The target is a nuclear transport factor 2 family protein.

Target sequence: MVSKQRVKELLKTYKEAWVNQDINKILSIFAEDGVYHERAFKKPFKGHKEIADYWKTKVCEEQSKIEFKLLNFFVCGNTVIAEWEAFFNSNIENARIHIKEVAILEIKNELIKSLREYWHSEKLPLK

Starting nanobody, numbered sequentially along the chain: EVQLVESGGGLVQAGGSLRLSCAASGFDIEGYIMYWYRQAPGKEREWVAAIFSTDSTTYADSVKGRFTISRDNSKNTVYLQMNSLKPEDTAVYYCNVDLSSFGNDDLDYWGQGTQVTVSS

This is the structural model for those sequences.
């Protein structure tokens, strides 16, 4: 069973990685064979190489002025359900995106083995 | 407008080869992840291959070693070289790009598909 304290550390690192657009930091919390599934009906990203390649484009190159707020989380065994919101400017949509999401994390050996995301978003004027 | 147009499908004997093309217009493919998916009759659409903006490639287990995705940015075209074809590869093959920002899906584009039929 994963501890609540470890979950807080994982989610804090997730926030720091996203806000600072830090690929090495996001990889540090994923298992080597971790699965990052950000779109329910599309291919998941498997392993550090694919996660890094995806983040390079969709986070590092396309986003700026990123803000993140953890709203709540629940731990049941090794499953974590986290709710958060974020804001970022998108250079491909020329808008500020406000996203609210629920993330389902499966933890193995103190690392994220699987992340599934379910989200809604709205567009706001650029900041 | 964004368009993806697949070509190169057809009827081929098992063990044969085909090369699919996906001609893109309305955006430059160089900066994006480009995908091939396929859908067999009565089955869900499944992912086949992807090529990242870094030119790194990845494949579904069922096609590893037999299929190769590549692209030519100067022609704005993605390719799928399919070798050692099996009857199980029979499907409509779709090119796909998702130009949506993270957390959005309203700019997810699909081609019309090209039929590949592998006979025994």
């Amino acid at each position: 069973m994963v501890s609540k304290q470890r979950v807080k550390e994982l989610l804090k690192t997730y926030k720091e990685a996203w806000v600072n657009q830090d690929i090495n930091k996001i990889l540090s919390i994923f298992a080597e064979d971790g699965v990052y599934h950000e779109r329910a009906f599309k291919k998941p990203f498997k392993g550090h190489k694919e996660i890094a390649d995806y983040w390079k484009t969709k986070v590092c190159e396309e986003q700026s002025k990123i803000e993140f707020k953890l709203l709540n989380f629940f731990v049941c065994g090794n499953t974590v359900i986290a709710e958060w919101e974020a804001f970022f400017n998108s250079n491909i949509e020329n808008a500020r995106i406000h996203i609210k999401e629920v993330a389902i994390l499966e933890i193995k050996n103190e690392l994220i083995k699987s992340l599934r995301e379910y989200w809604h978003s709205e567009k706001l004027p650029l900041k | 407008e964004v368009q993806l147009v697949e070509s190169g499908g057809g009827l081929v004997q098992a063990g044969g080869s085909l090369r699919l093309s996906c001609a893109a217009s309305g955006f430059d493919i160089e900066g994006y992840i480009m995908y091939w998916y396929r859908q067999a009759p009565g089955k869900e659409r499944e992912w086949v291959a992807a090529i990242f903006s870094t030119d790194s490639t990845t494949y579904a287990d069922s096609v590893k070693g037999r299929f190769t995705i590549s692209r030519d940015n100067s022609k704005n075209t993605v390719y799928l070289q399919m070798n050692s074809l099996k009857p199980e590869d029979t499907a409509v093959y779709y090119c796909n790009v998702d130009l949506s920002s993270f957390g959005n899906d309203d700019l997810d584009y699909w081609g019309q598909g090209t039929q590949v039929t592998v006979s025994s």

All structures and changes in binding described here come from computation rather than measurement.

## Candidate 1: S56G

Binder S56, in CDR2, hydrogen-bonds to the target's helical D53. Owing to S56G, the complex is predicted to weaken. Glycine only grazes target K49 and D53, so the missing hydroxyl is the likely cost.

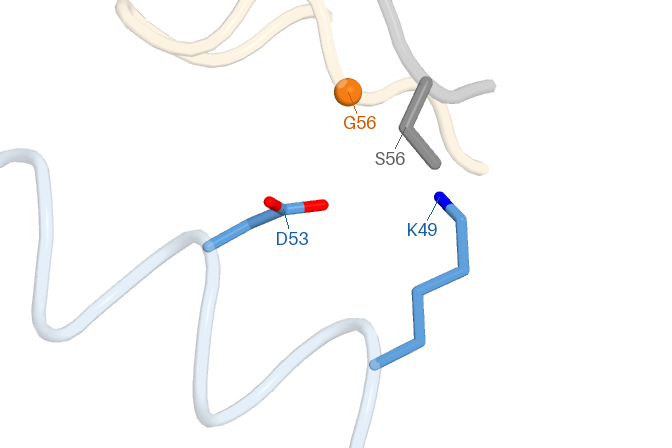
S56G beside K49 and D53, with the old side chain gray, the new one orange and target residues blue. Throughout, dashed lines are the polar contacts of just the one model drawn; a bond that most other predictions lack is treated as absent in the text.

## Candidate 2: D98N

In CDR3, binder D98 forms salt bridges with target R39 and K42 and a backbone hydrogen bond with K58. Computationally, the binder carrying D98N binds far less favorably than the current lead. No reliable pose emerges, but asparagine has aspartate's shape without its charge, suggesting that the charge matters.

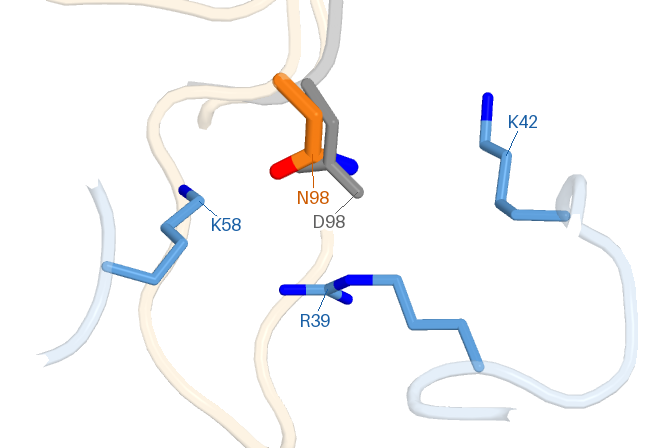
D98N with target R39, K42 and K58.

## Candidate 3: Y32V

Binder Y32, in CDR1, just brushes target E62 and I92. Following Y32V, this binder is expected to bind more tightly, and it becomes the current lead. Valine makes no lasting contact, but binder I33 and F52 gain packing against target T57 and Y54, respectively. Removing the ring may let these neighbors settle differently.

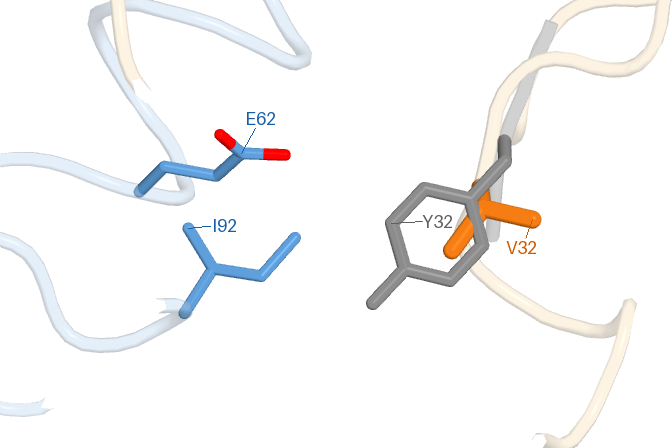
Y32V with target E62 and I92.

## Candidate 4: S101D

Binder S101, in CDR3, packs against target F88 and hydrogen-bonds to R39, S90 and E93. Carrying S101D, the binder forms a predicted interaction far weaker than the current lead's. Aspartate keeps the bond to target S90 but sits near E62, where like charges probably repel.

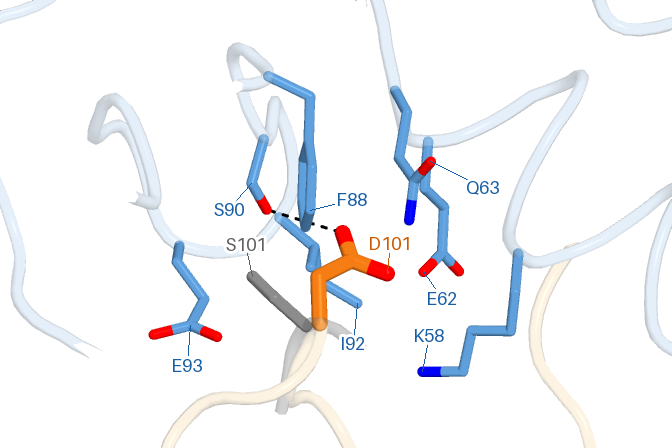
S101D with target E62, Q63, F88, S90 and E93.

## Candidate 5: N104D

Binder N104, in CDR3, hydrogen-bonds to target E93 and, through its backbone, R39. What N104D produces is weaker predicted binding. Aspartate finds no steady partner, plausibly because it cannot donate the amide's hydrogen bond and is repelled by the target glutamate.

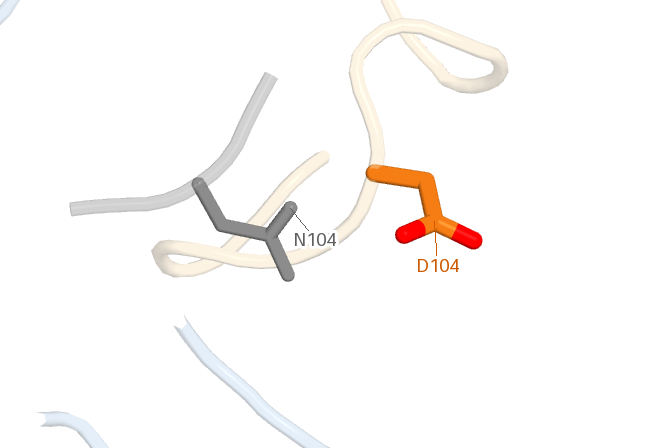
N104D, with the old binder overlaid on the new pose and no target residue near enough to draw.

## Candidate 6: Y35S

Binder Y35, in CDR1, lightly touches target K43, F45 and Y54. Owing to Y35S, the modelled complex weakens. Serine makes no stable contact, and binder I33 and F102 lose their packing against target Y54. The ring may brace the surrounding interface.

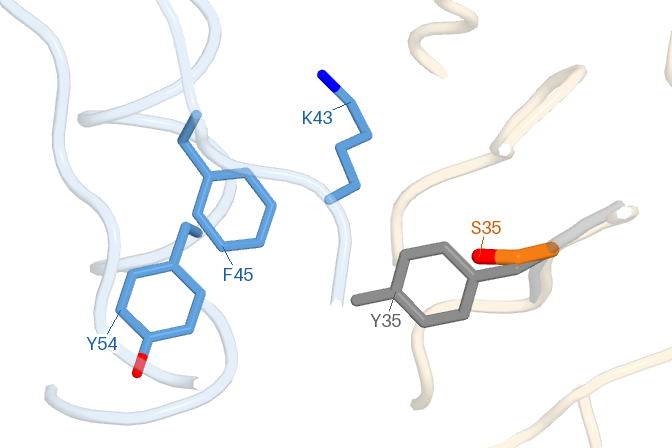
Y35S with target K43, F45 and Y54.

## Candidate 7: S101R

Binder S101 still lies against target F88, bonded to R39, S90 and E93. Computationally, the binder carrying S101R binds more favorably, making it the current lead. Arginine packs against target W18, K58 and V59 and hydrogen-bonds to Y36, Y54 and Q63. Its long stem and hydrogen-donating tip appear to fill a pocket beyond serine's reach.

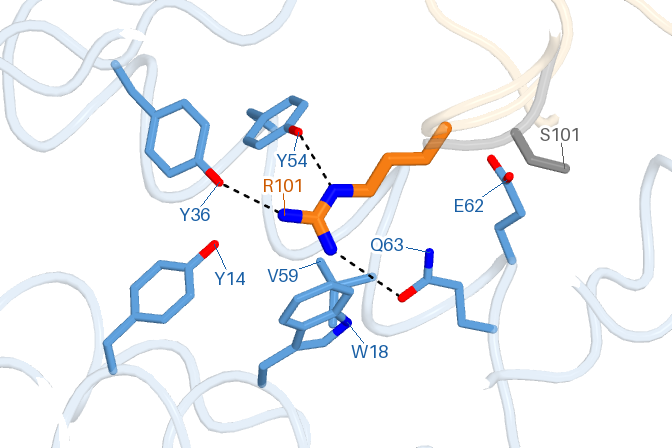
S101R with target W18, Y36, Y54, V59, E62 and Q63.

## Candidate 8: R101N

Binder R101 now reaches target W18, Y36 and Y54. Following R101N, this binder is expected to bind less tightly than the current lead. Asparagine hydrogen-bonds to target E62, Q63 and the K58 backbone, but seems too short to reach those aromatic residues.

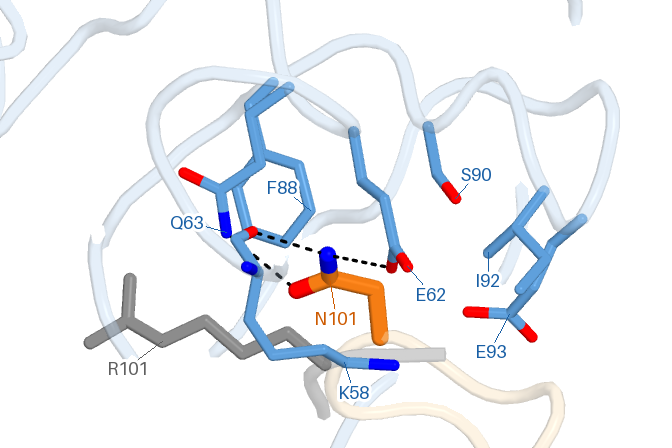
R101N with target K58, E62, Q63, F88 and E93.

## Candidate 9: S100N

Binder S100, in CDR3, packs against target I92 and E93, hydrogen-bonding to E93 and, through its backbone, R39. Carrying S100N, the binder forms a much weaker modelled interaction than the current lead. Asparagine keeps both bonds and adds one to target S90, while losing I92. Crowding is possible, but the contacts do not explain so large a drop.

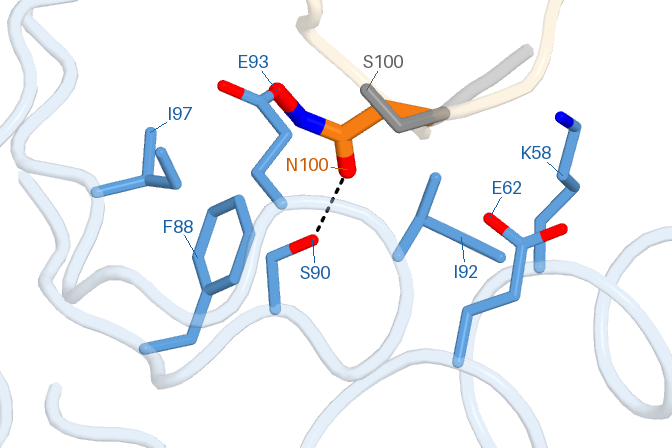
S100N with target S90, I92 and E93.

## Candidate 10: T58Q

Binder T58, in CDR2, touches and hydrogen-bonds to the target's helical E50. What T58Q produces is far weaker predicted binding. Glutamine retains the packing without the bond, and the salt bridge from binder D98 to target K42 disappears. A short hydroxyl side chain probably suits this spacing better.

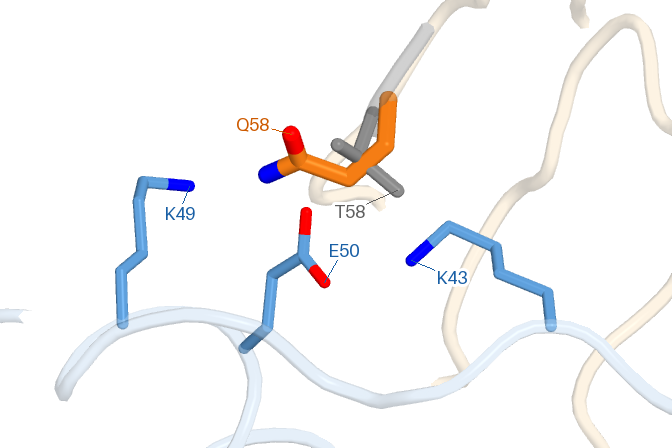
T58Q with target K43, K49 and E50.

## Candidate 11: S53N

Binder S53, in CDR2, rests against target T57 and hydrogen-bonds to T57 and E61. Owing to S53N, the complex is predicted to weaken. The side-chain bonds survive, but the backbone bond to target T57 goes, as does binder F52's packing against target Y54. The larger amide may nudge CDR2 off the helix.

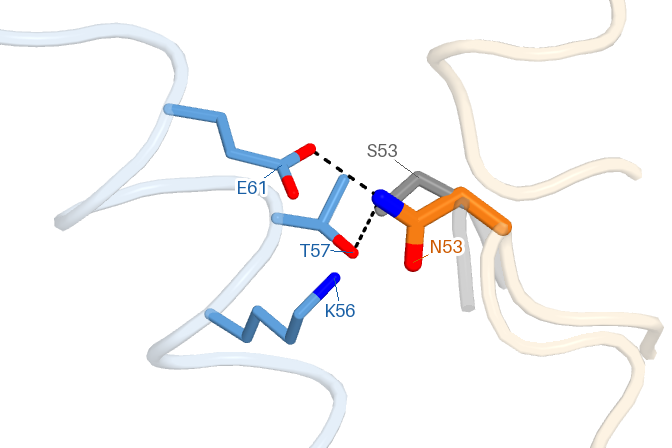
S53N with target K56, T57 and E61.

## Candidate 12: T54H

Binder T54, in CDR2, hydrogen-bonds to target D53 and packs against K56. Computationally, the binder carrying T54H compares favorably with the current lead and replaces it. Histidine keeps both contacts and also packs against target D53. Its ring likely covers more of the helix while preserving the polar pairing.

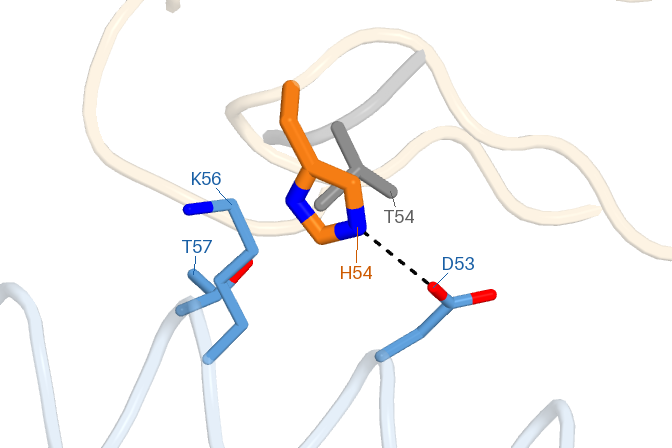
T54H with target D53, K56 and T57.

## Candidate 13: S100P

Binder S100 retains its hydrogen bonds to target R39 and E93. Following S100P, this binder is expected to bind much less tightly. Proline packs against target E62, I92 and E93 but makes neither bond, and binder R101 loses contacts with target W18, Y36 and Y54. Taken with S100N, this suggests that the loop needs serine's small size as well as its bonding.

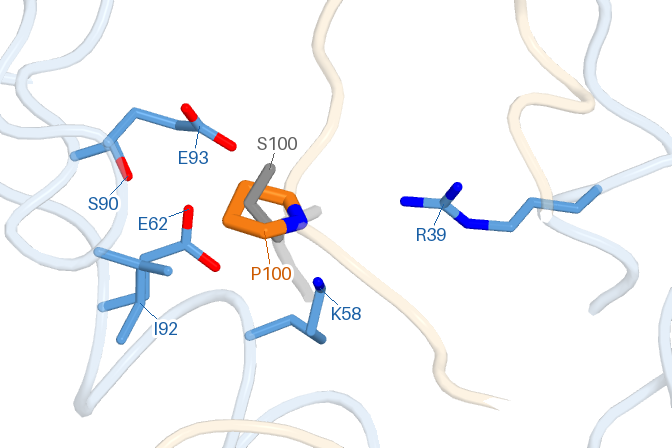
S100P with target R39, E62, I92 and E93.

## Candidate 14: F102V

Binder F102, in CDR3, nestles among target W18, F88, I99, E117 and W119, with backbone bonds to E38 and S121. Carrying F102V, the binder forms a weaker predicted interaction than the current lead. Valine instead touches target E93 and K123, presumably being too small to anchor the loop in that largely hydrophobic pocket.

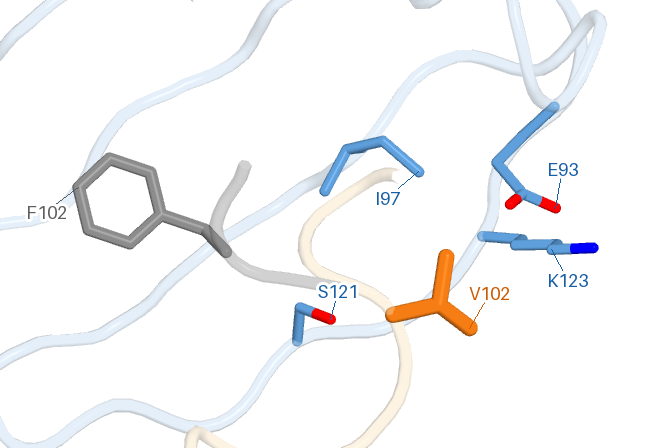
F102V with target E93, I97, S121 and K123, the old binder overlaid on the new pose.

## Candidate 15: R101S

Binder R101 contacts target W18, Y36, Y54, V59 and Q63, among others. What the reversion R101S produces is weaker computed binding. Serine returns to target R39, F88, S90 and E93, supporting the idea that arginine's reach still matters with binder H54 present.

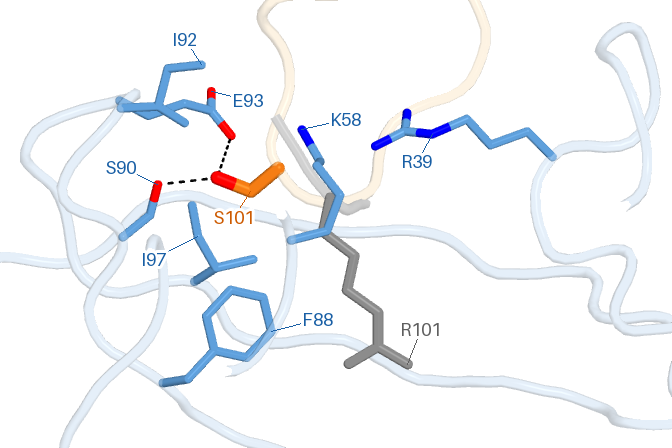
R101S with target R39, F88, S90 and E93.

## Candidate 16: L107R

Binder L107, in CDR3, packs against target E93. Owing to L107R, the modelled complex weakens. Arginine forms no steady contact, even with that glutamate, and binder R101 loses target W18 and Y36. Leucine may help hold the loop's shape.

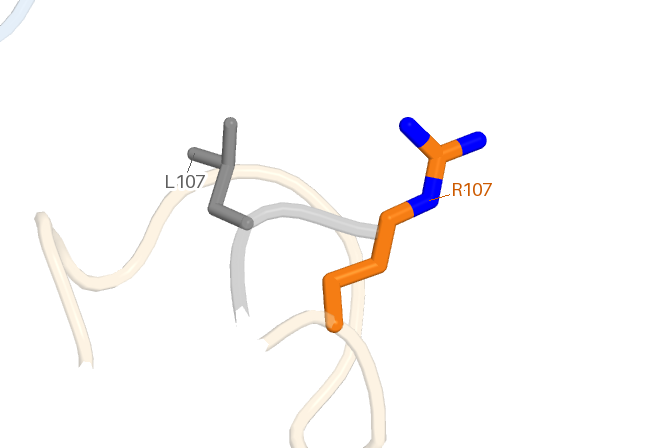
L107R, with the old binder overlaid on the new pose and no target residue within drawing range.

## Candidate 17: F102P

Binder F102 occupies the pocket lined by target W18, F88, I99 and W119. Computationally, the binder carrying F102P binds far less favorably than the current lead. Proline keeps target F88 and W119 but loses W18, I99, E117 and the backbone bond to E38. Like valine, it probably underfills the pocket, and its rigidity may also distort CDR3.

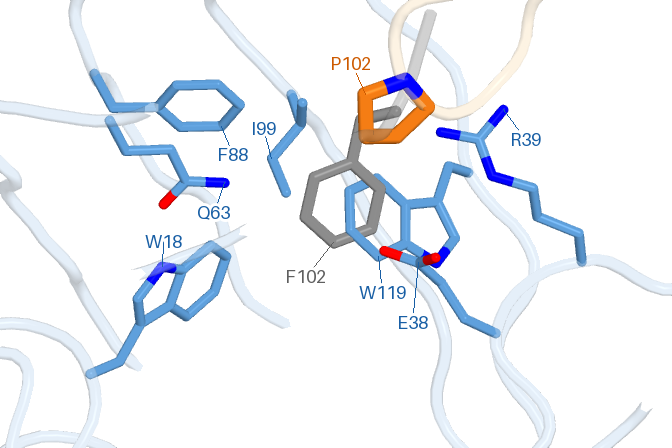
F102P with target W18, E38, F88, I99 and W119.

## The final design and the target's preferences

The best design carries Y32V + T54H + S101R and is predicted to bind far better than the start, in a confidently modelled pose.

Final sequence: EVQLVESGGGLVQAGGSLRLSCAASGFDIEGVIMYWYRQAPGKEREWVAAIFSHDSTTYADSVKGRFTISRDNSKNTVYLQMNSLKPEDTAVYYCNVDLSRFGNDDLDYWGQGTQVTVSS

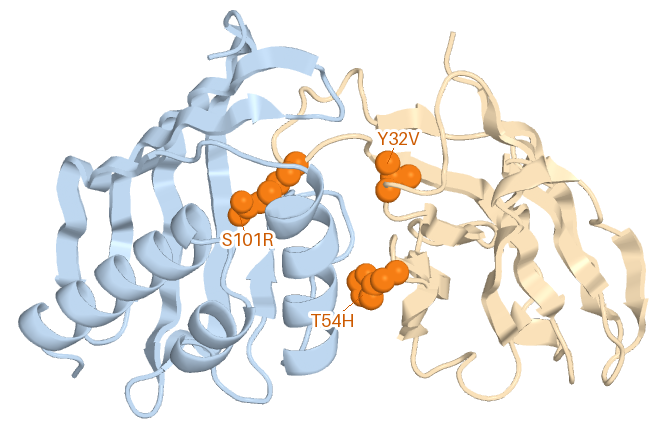
The final complex, with the target pale blue, the binder pale orange and the changed side chains as orange spheres.

The predictions favor two large CDR3 anchors: arginine at binder position 101, reaching target W18, Y36 and Y54, and phenylalanine at 102, among target W18, F88 and W119. Around them, the binder does best with a small serine at 100, an amide at 104, leucine at 107 and a negative charge at 98 facing target R39 and K42.

Along the target's helical stretch from K49 to E61, the models prefer short hydroxyl side chains at binder positions 53, 56 and 58, and a histidine ring at 54. In CDR1, they favor valine at 32 and tyrosine at 35. Binder framework residues Y37, W47 and W110 pack against target K42 or K43, though no edit tests them.

The predictions argue against acids at binder positions 101 and 104, near target E62 and E93, and against proline at 100 or 102. They also disfavor neutralizing binder D98, enlarging the snug residues at 53, 58 and 100, or shrinking either anchor.